Q: A phenylalanine juts from a short helix of this target, a C2H2-type domain-containing protein from Debaryomycetaceae. How does a nanobody meet it?

The target: MKRLRDDSEPQSLEPTGPTIPPIAGAPIQCPDCLAHFTDYASFELHVYNHNFTCHECNKSFPSKAFLNLHIDENHNPFLKIKQERGEKIFKCFLYSQDGCTKVCSSPKKRRLHMIDKHGYPKTFHFEVVNRGMK

The starting nanobody: DVQLVESGGGSVQAGGSLRLSCAASGRTYSIEEMAWFRQAPGKEREFVVAIELSDGSTSYADSVKGRFTISVDNAKDTVYLQMNSLKPEDTAVYYCAADTYDFLLDRNVYYWGLGTQVTVSS

The two are predicted to dock like this:
Amino acid sequence: MKRLRDDSEPQSLEPTGPTIPPIAGAPIQCPDCLAHFTDYASFELHVYNHNFTCHECNKSFPSKAFLNLHIDENHNPFLKIKQERGEKIFKCFLYSQDGCTKVCSSPKKRRLHMIDKHGYPKTFHFEVVNRGMK
Amino acid sequence: DVQLVESGGGSVQAGGSLRLSCAASGRTYSIEEMAWFRQAPGKEREFVVAIELSDGSTSYADSVKGRFTISVDNAKDTVYLQMNSLKPEDTAVYYCAADTYDFLLDRNVYYWGLGTQVTVSS
């Protein structure tokens, strides 16, 4: 297979649910810090800010993959340099070394790739990479 | 983490020269490219020059071509910016930046230095 790499595996070091003892009246605990919450809405909003918030512009994103695309396309100065040299910089939303490895020359071409190859609906909010969640 | 420390800034008369250094430290494996940017008061940060560490390829902004030269030491963890024939419009804070590849994340991660002031008097 011409696109397979021997990926020495990024270890998925996801938080697996901390074993911190429950605090009475606030049983929901954040897996990334010591904060506790009384309801899922507050917890969800808090976890949202921990893992998928851009530190440069404070926008929030629906996944780590979208956050990373956002940082690359909006904040990484070297990708702008590469683009000016004619390199393709707009990675597929589902990019992985062992999966789709498509890199597009423009956000418009990436939108078409997502629709044609991955079945994304035309109504998907493709601007989420730039604008974050709204 | 990679830390970038700039040095060599200062004040100089128009037509003069300065040499900036940027030393990368910490986790310096996998630096692919280093660059200089600059920011004058009230303006956006702008590209000055970059060097790809793999092959020494360079690219310069049109405004500095022929006057500025980027180089790198043998260990590829320090870059230099030789600035000749300086003009008042070269006055800015100069920032070093590094582009690294993080094998665990399978993506590039960039770093900025804190910047060094260059002032060119007429």
């Amino acid at each position: 297979m011409k696109r397979l790499r021997d990926d020495s595996e990024p270890q998925s070091l996801e938080p697996t649910g901390p074993t911190i003892p429950p605090i009475a009246g606030a049983p929901i605990q954040c897996p990334d810090c010591l904060a506790h919450f009384t309801d899922y809405a507050s917890f969800e909003l808090h976890v949202y800010n921990h893992n998928f918030t851009c530190h440069e512009c404070n926008k929030s994103f629906p996944s780590k993959a979208f956050l990373n695309l956002h940082i690359d396309e909006n904040h990484n100065p070297f990708l702008k340099i590469k683009q000016e040299r004619g390199e393709k910089i707009f990675k597929c939303f589902l990019y992985s070394q062992d999966g789709c490895t498509k890199v597009c020359s423009s956000p418009k071409k990436r939108r078409l790739h997502m629709i044609d190859k991955h079945g994304y609906p035309k109504t998907f909010h493709f601007e989420v990479v730039n604008r974050g969640m709204k | 983490d990679v830390q970038l420390v700039e040095s060599g800034g200062g004040s100089v008369q128009a037509g003069g020269s300065l040499r900036l250094s940027c030393a990368a430290s910490g986790r310096t494996y996998s630096i692919e490219e280093m660059a200089w940017f600059r920011q004058a008061p009230g303006k956006e940060r702008e590209f000055v020059v970059a060097i790809e560490l793999s092959d020494g390829s360079t690219s310069y902004a049109d405004s500095v071509k022929g006057r500025f030269t980027i180089s790198v030491d043998n260990a590829k963890d320090t870059v230099y910016l030789q600035m000749n024939s300086l003009k008042p419009e070269d006055t800015a804070v100069y920032y070093c930046a590094a582009d690294t590849y993080d094998f665990l994340l399978d993506r590039n991660v960039y770093y900025w230095g804190l910047g060094t002031q260059v002032t060119v008097s007429s």

A: Numbering each chain sequentially, that is target Phe78, surrounded by binder Glu33, Ala35, Ala97, Asp99 and Tyr110. Binder framework aromatics cover the target's neighbouring Pro77 and Ile81. Every structure and binding outcome here is a computer prediction, with nothing measured. Each round edits the working design, which changes only when a variant scores above it.

Q: The first swap is A97K, in CDR3, where the alanine touches target Phe78. What happens?

A: Computed binding goes down sharply, and the nanobody cannot be placed reliably. Burying a charge beside that ring is probably costly.

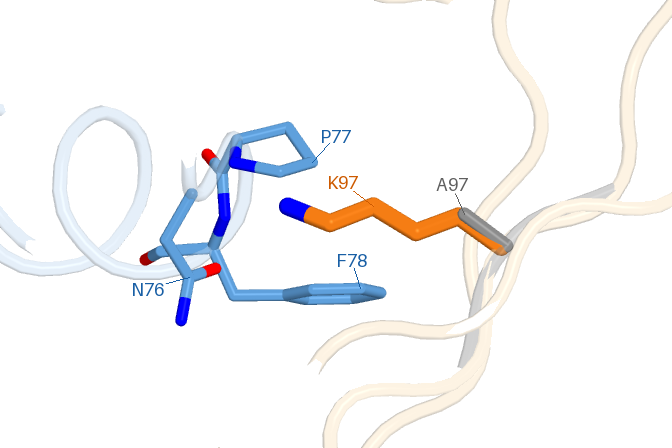
A97K overlaid near target Pro77 and Phe78, with the old side chain gray, the new one orange and the target blue. Each close-up shows one of several predicted models, with close polar atoms joined by dashes; the text counts only contacts that most of the models share.

Q: And Y110V? This CDR3 tyrosine hydrogen-bonds to target Glu56 and lies against Ile71 and His75 through Phe78.

A: Predicted affinity increases, so Val110 stays. It touches only target Asn76 and Phe78, but binder Asp99 gains a hydrogen bond to Asn76, and the binder's Leu105 backbone reaches target Asn68. A smaller side chain may let the loop settle better.

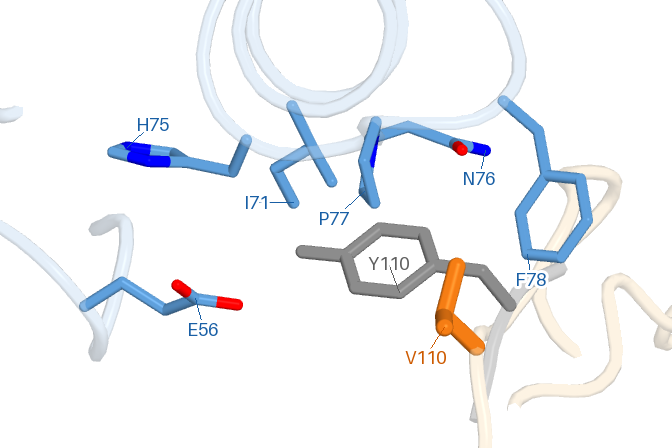
Y110V beside target Glu56, Asn76 and Phe78.

Q: What about L104F, L105F and V110F? The CDR3 leucines bond through their backbones to target Lys64 and Asn68, while the valine meets Asn76 and Phe78.

A: That scores below the working design. Phe110 recovers the tyrosine's packing, but binder positions 104 and 105 lose steady contact. The rings may displace the loop, though none can be blamed individually.

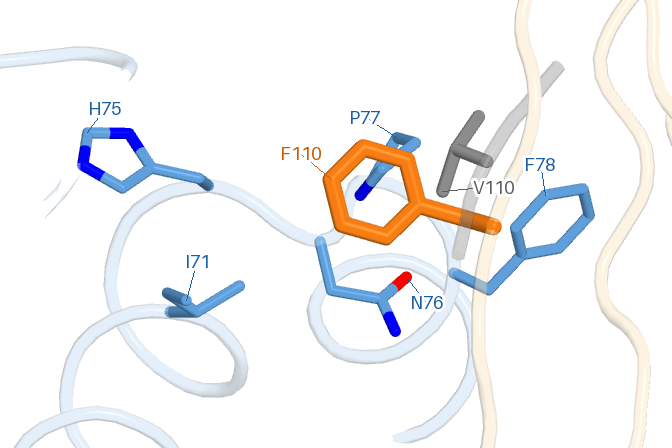
V110F with target Ile71 and His75 through Phe78.

Q: Next come E52K and S59F in CDR2, with D99E. Glu52 pairs with target Lys82, Ser59 bonds to target Arg85, and Asp99 meets target Asn76 and Phe78.

A: This is expected to be a stronger binder, and all three carry forward. Lys52 forms a salt bridge with target Glu87, despite Arg85 nearby. Phe59 rests along target Ile81, Glu84 and Arg85. Glu99 keeps the aspartate's contacts and reaches target Lys82. Charge pairing and added helix coverage could both contribute.

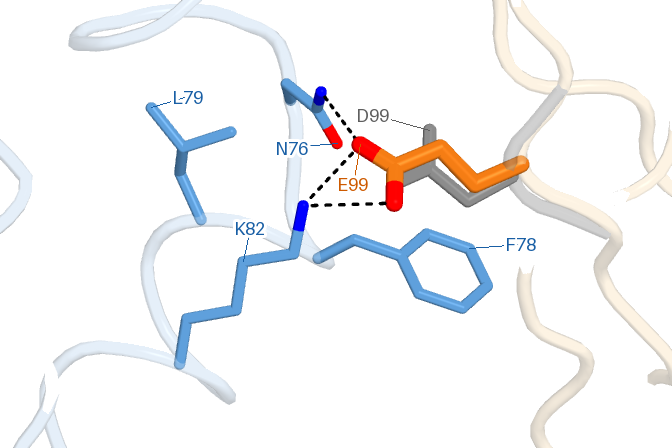
D99E among target Asn76, Phe78 and Lys82.

Q: How do A35W, in CDR1, and E99F fare? Both old residues touch target Phe78, and the glutamate also holds Asn76 and Lys82.

A: Predicted affinity decreases steeply, and no dependable complex emerges. Two large rings probably crowd the space that target Phe78 needs.

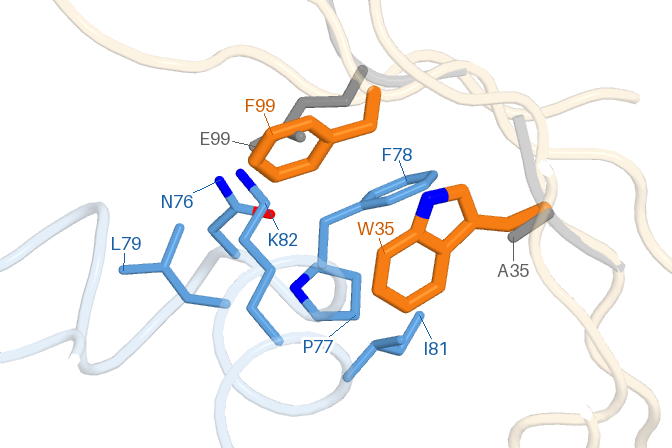
A35W and E99F overlaid around target Phe78, Ile81 and Lys82.

Q: And D106N with N108G, in CDR3? Asp106's backbone bonds to target Asn68, and Asn108 only grazes target Asp72 and Asn76.

A: Computed binding goes up, making this the working design. Asn106 lies against target Tyr95 and bonds through its backbone to Lys91, which binder Tyr101 now also reaches. Gly108's backbone bonds to target Asp72. Glycine's flexibility may permit a better-fitting turn, though this round cannot separate the swaps.

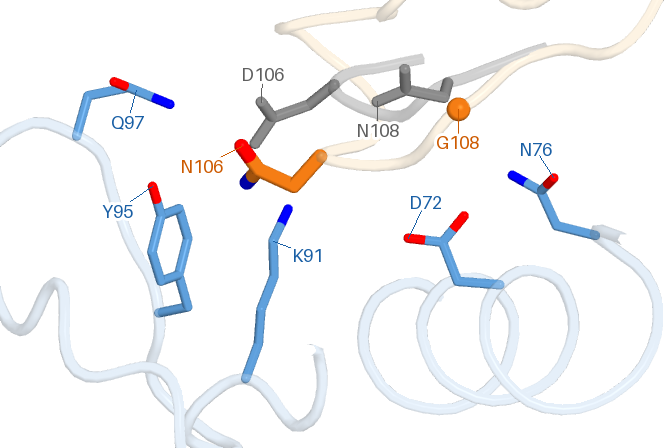
D106N and N108G overlaid near target Asp72, Lys91 and Tyr95.

Q: What of E33L with G108T? Glu33, in CDR1, touches target Phe78 and pairs with Arg85; Gly108 has that backbone bond.

A: The pair scores far below the working design. Leu33 still meets target Phe78 and Thr108 bonds to target Asp72, but the salt bridges to Arg85 and Glu87 disappear. Lost charge pairing and a stiffer turn could both hurt.

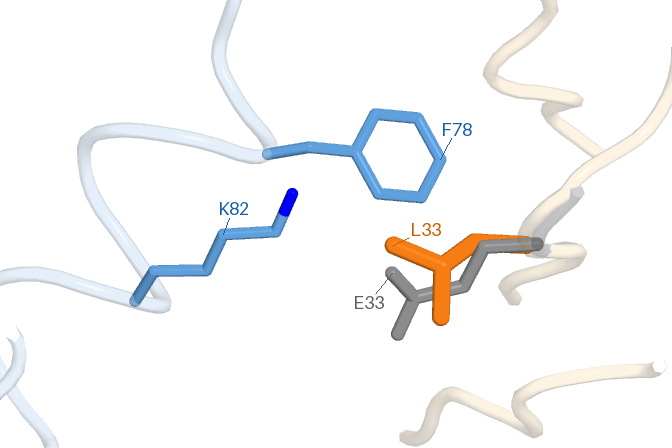
E33L overlaid beside target Phe78 and Lys82.

Q: Suppose the swaps are E99D and V110H. Both current residues contact target Asn76 and Phe78, and the glutamate pairs with Lys82.

A: A weaker binder is expected. Asp99 keeps the salt bridge but loses the bond to target Asn76, His110 adds target Pro77, and binder Phe59 loses some helix contact. A ring at 110 may again fit less comfortably.

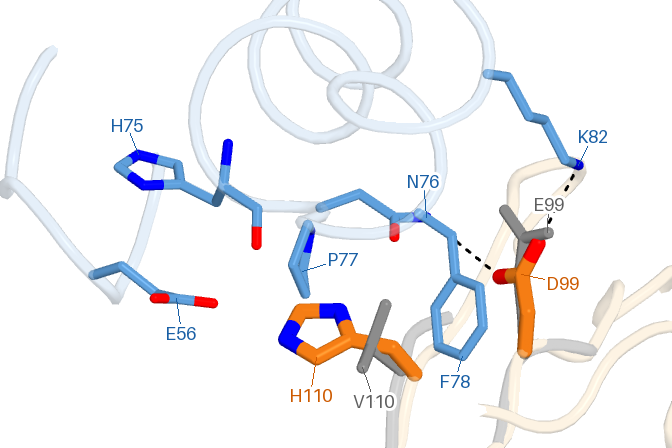
V110H and E99D overlaid near target Asn76, Pro77, Phe78 and Lys82.

Q: And E99M with R107T? Glu99 has those same partners, while Arg107, in CDR3, bonds to target Asn68 and lies along Ile71 and Asp72.

A: Predicted affinity decreases. Met99 touches target Phe78 and Leu79 but gives up the polar links. Thr107 meets target Asn68 and bonds to Asp72, yet misses Ile71. Either loss might account for it.

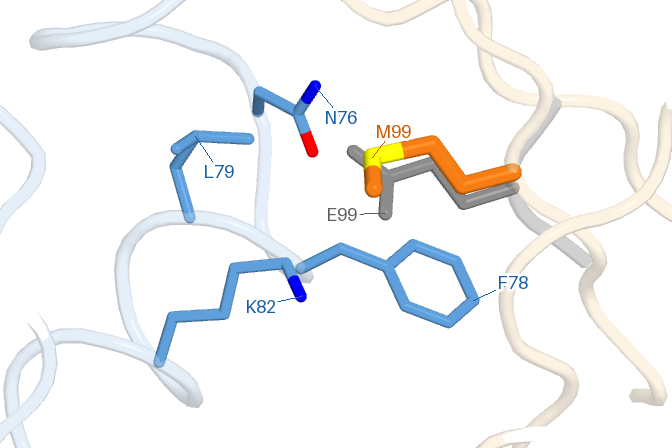
E99M among target Asn76, Phe78, Leu79 and Lys82.

Q: What does G108S do alone, given the glycine's backbone bond to target Asp72?

A: Computed binding goes down. Serine merely brushes target Asp72 and Asn76, and the loop trades its bonds to target Lys91 for Lys64 and Asn68. Even a small side chain seems to disturb this turn.

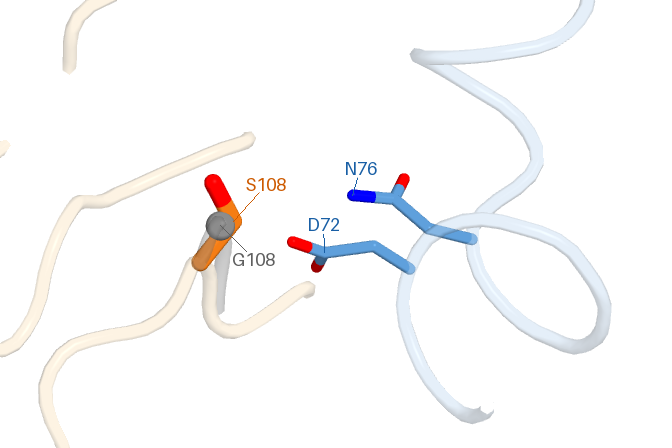
G108S beside target Asp72 and Asn76.

Q: And Y101H, where the CDR3 tyrosine hydrogen-bonds to target Lys91?

A: It scores about level, so tyrosine stays. Histidine hardly reaches the target, and binder Asn106 loses contact with target Tyr95. Neither lost contact appears essential.

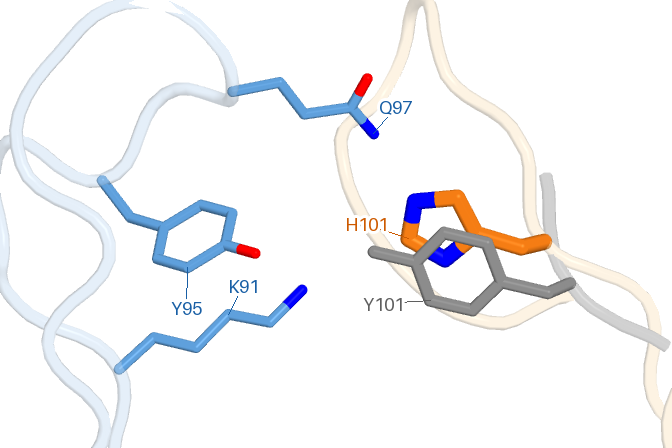
Y101H near target Lys91, Tyr95 and Gln97.

Q: How about A35K, F59S and N106F? On the target, the alanine meets Phe78, the phenylalanine covers Ile81, Glu84 and Arg85, and the asparagine meets Lys91 and Tyr95.

A: This is expected to be a much weaker binder, with no trustworthy arrangement to inspect. Lysine beside target Phe78 is a plausible cause, echoing A97K, but the other swaps may share the blame.

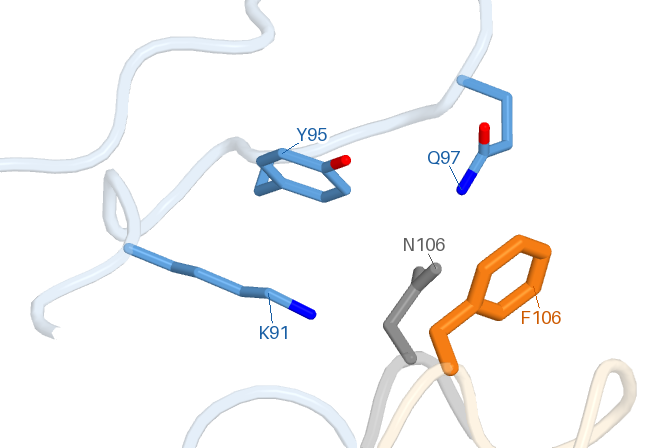
N106F overlaid near target Lys91, Tyr95 and Gln97.

Q: Back at the alanine 97 contact with target Phe78, what does A97L give?

A: Predicted affinity is essentially unchanged, and alanine remains. Leucine touches target Pro77 as well as Phe78, while binder Trp112 loses Pro77. There is apparently some room here, suggesting that lysine's problem is mainly its charge.

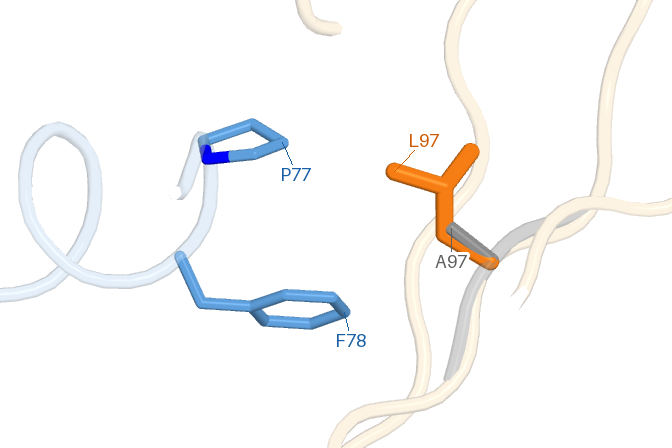
A97L against target Pro77 and Phe78.

Q: Then A50M, F59Y and E99V? Ala50, in CDR2, touches target Ile81, Phe59 covers the same helix, and Glu99 holds target Asn76, Phe78 and Lys82.

A: Computed binding holds about steady, and none is kept. Met50 spans target Phe78 and Ile81, Tyr59 retains target Ile81 and Arg85, and Val99 touches only Phe78. Binder Glu33 switches from target Arg85 to Lys82. That switch and the extra nonpolar contact may offset losing Glu99.

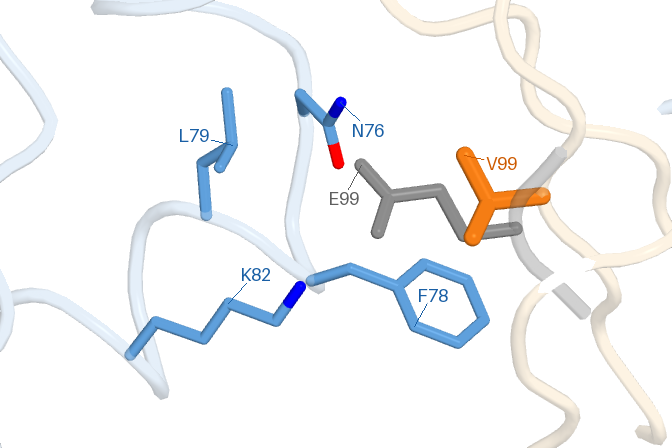
E99V among target Asn76, Phe78 and Lys82.

Q: What about E99D with N106D? Glu99 has the partners just named, and Asn106 meets target Lys91 and Tyr95.

A: The variant scores below the working design. Asp99 keeps the same partners, but Asp106's backbone moves to target Asn68 and the bonds to Lys91 vanish. The loop shifts much as with G108S, which may explain the decline.

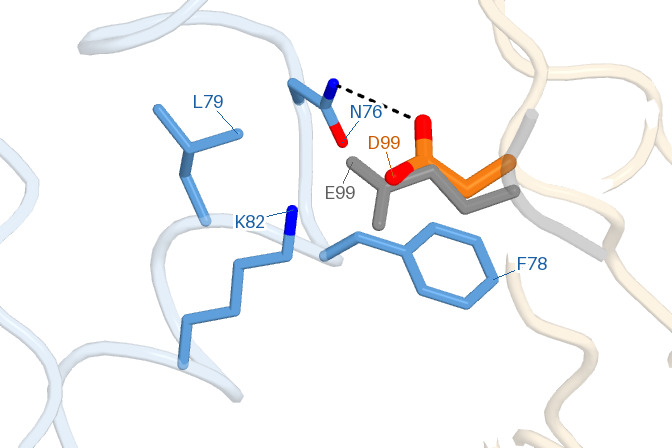
E99D beside target Asn76, Phe78 and Lys82.

Q: And L105T with N106S? The leucine rests on target Asn68, and the asparagine engages Lys91 and Tyr95.

A: Predicted affinity decreases. Both replacements preserve those contacts, and although binder Arg107 slips off target Asp72, the contacts offer no clear explanation.

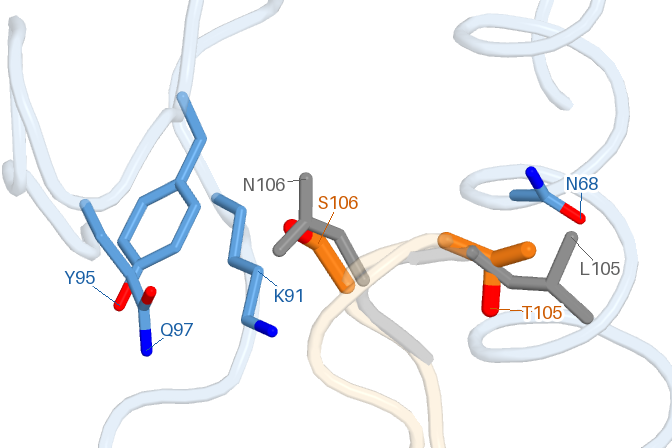
L105T and N106S near target Asn68, Lys91 and Tyr95.

Q: What follows from F103L, N106R and G108Y? In CDR3, Phe103 skims target Gln97, Asn106 meets target Lys91 and Tyr95, and Gly108 bonds to target Asp72.

A: Computed binding goes down. Tyr108 keeps the backbone bond and leans on target Asp72 and Leu79, but Arg106 only brushes target Asn68, and Leu103 finds no lasting partner. Losing the Lys91 side of the site probably outweighs the new packing.

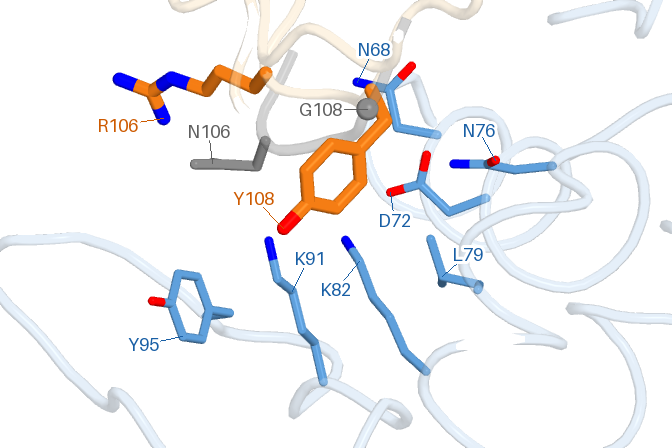
G108Y and N106R with target Asn68, Asp72, Leu79 and Lys91.

Q: Which design comes out best overall?

A: The one carrying E52K, S59F, D99E, D106N, N108G and Y110V. It scores far above the start, with a confidently predicted interface.

Its sequence: DVQLVESGGGSVQAGGSLRLSCAASGRTYSIEEMAWFRQAPGKEREFVVAIKLSDGSTFYADSVKGRFTISVDNAKDTVYLQMNSLKPEDTAVYYCAAETYDFLLNRGVVYWGLGTQVTVSS

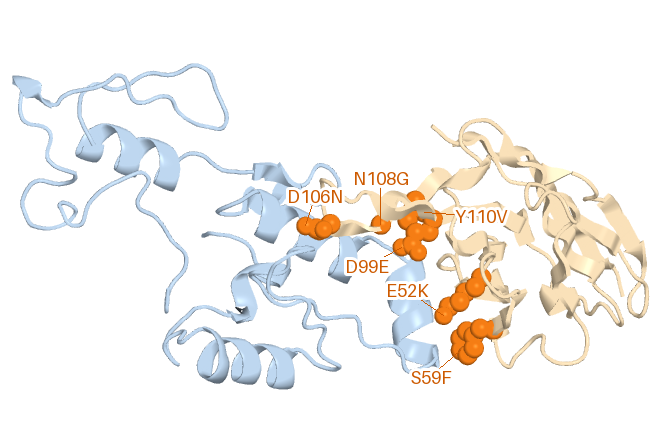
The final complex, with the target pale blue, the binder pale orange and side chains that differ from the start as orange spheres.

Q: So what does this target want from a binder?

A: The predictions favor a nonpolar cradle for target Pro77, Phe78 and Ile81, built from binder Ala35, Ala50, Ala97 and Val110, with aromatics at 37, 47, 59 and 112. Leucine also fits at 97, and valine is preferred to tyrosine at 110.

Around that cradle, they favor complementary charges: binder Glu33, Lys52 and Glu99 facing target Arg85, Glu87 and Lys82, respectively. These positions change only alongside others, so their separate worth is uncertain, and valine at 99 is tolerated in one combination.

Along CDR3, they favor glycine at 108 against target Asp72, with binder Leu105 and Arg107 on target Asn68 and binder Asn106 toward target Lys91 and Tyr95.

They argue against lysine at 97 and a side chain at 108. Less directly, they also disfavor bulk or charge at 35 and removing the acid at 33.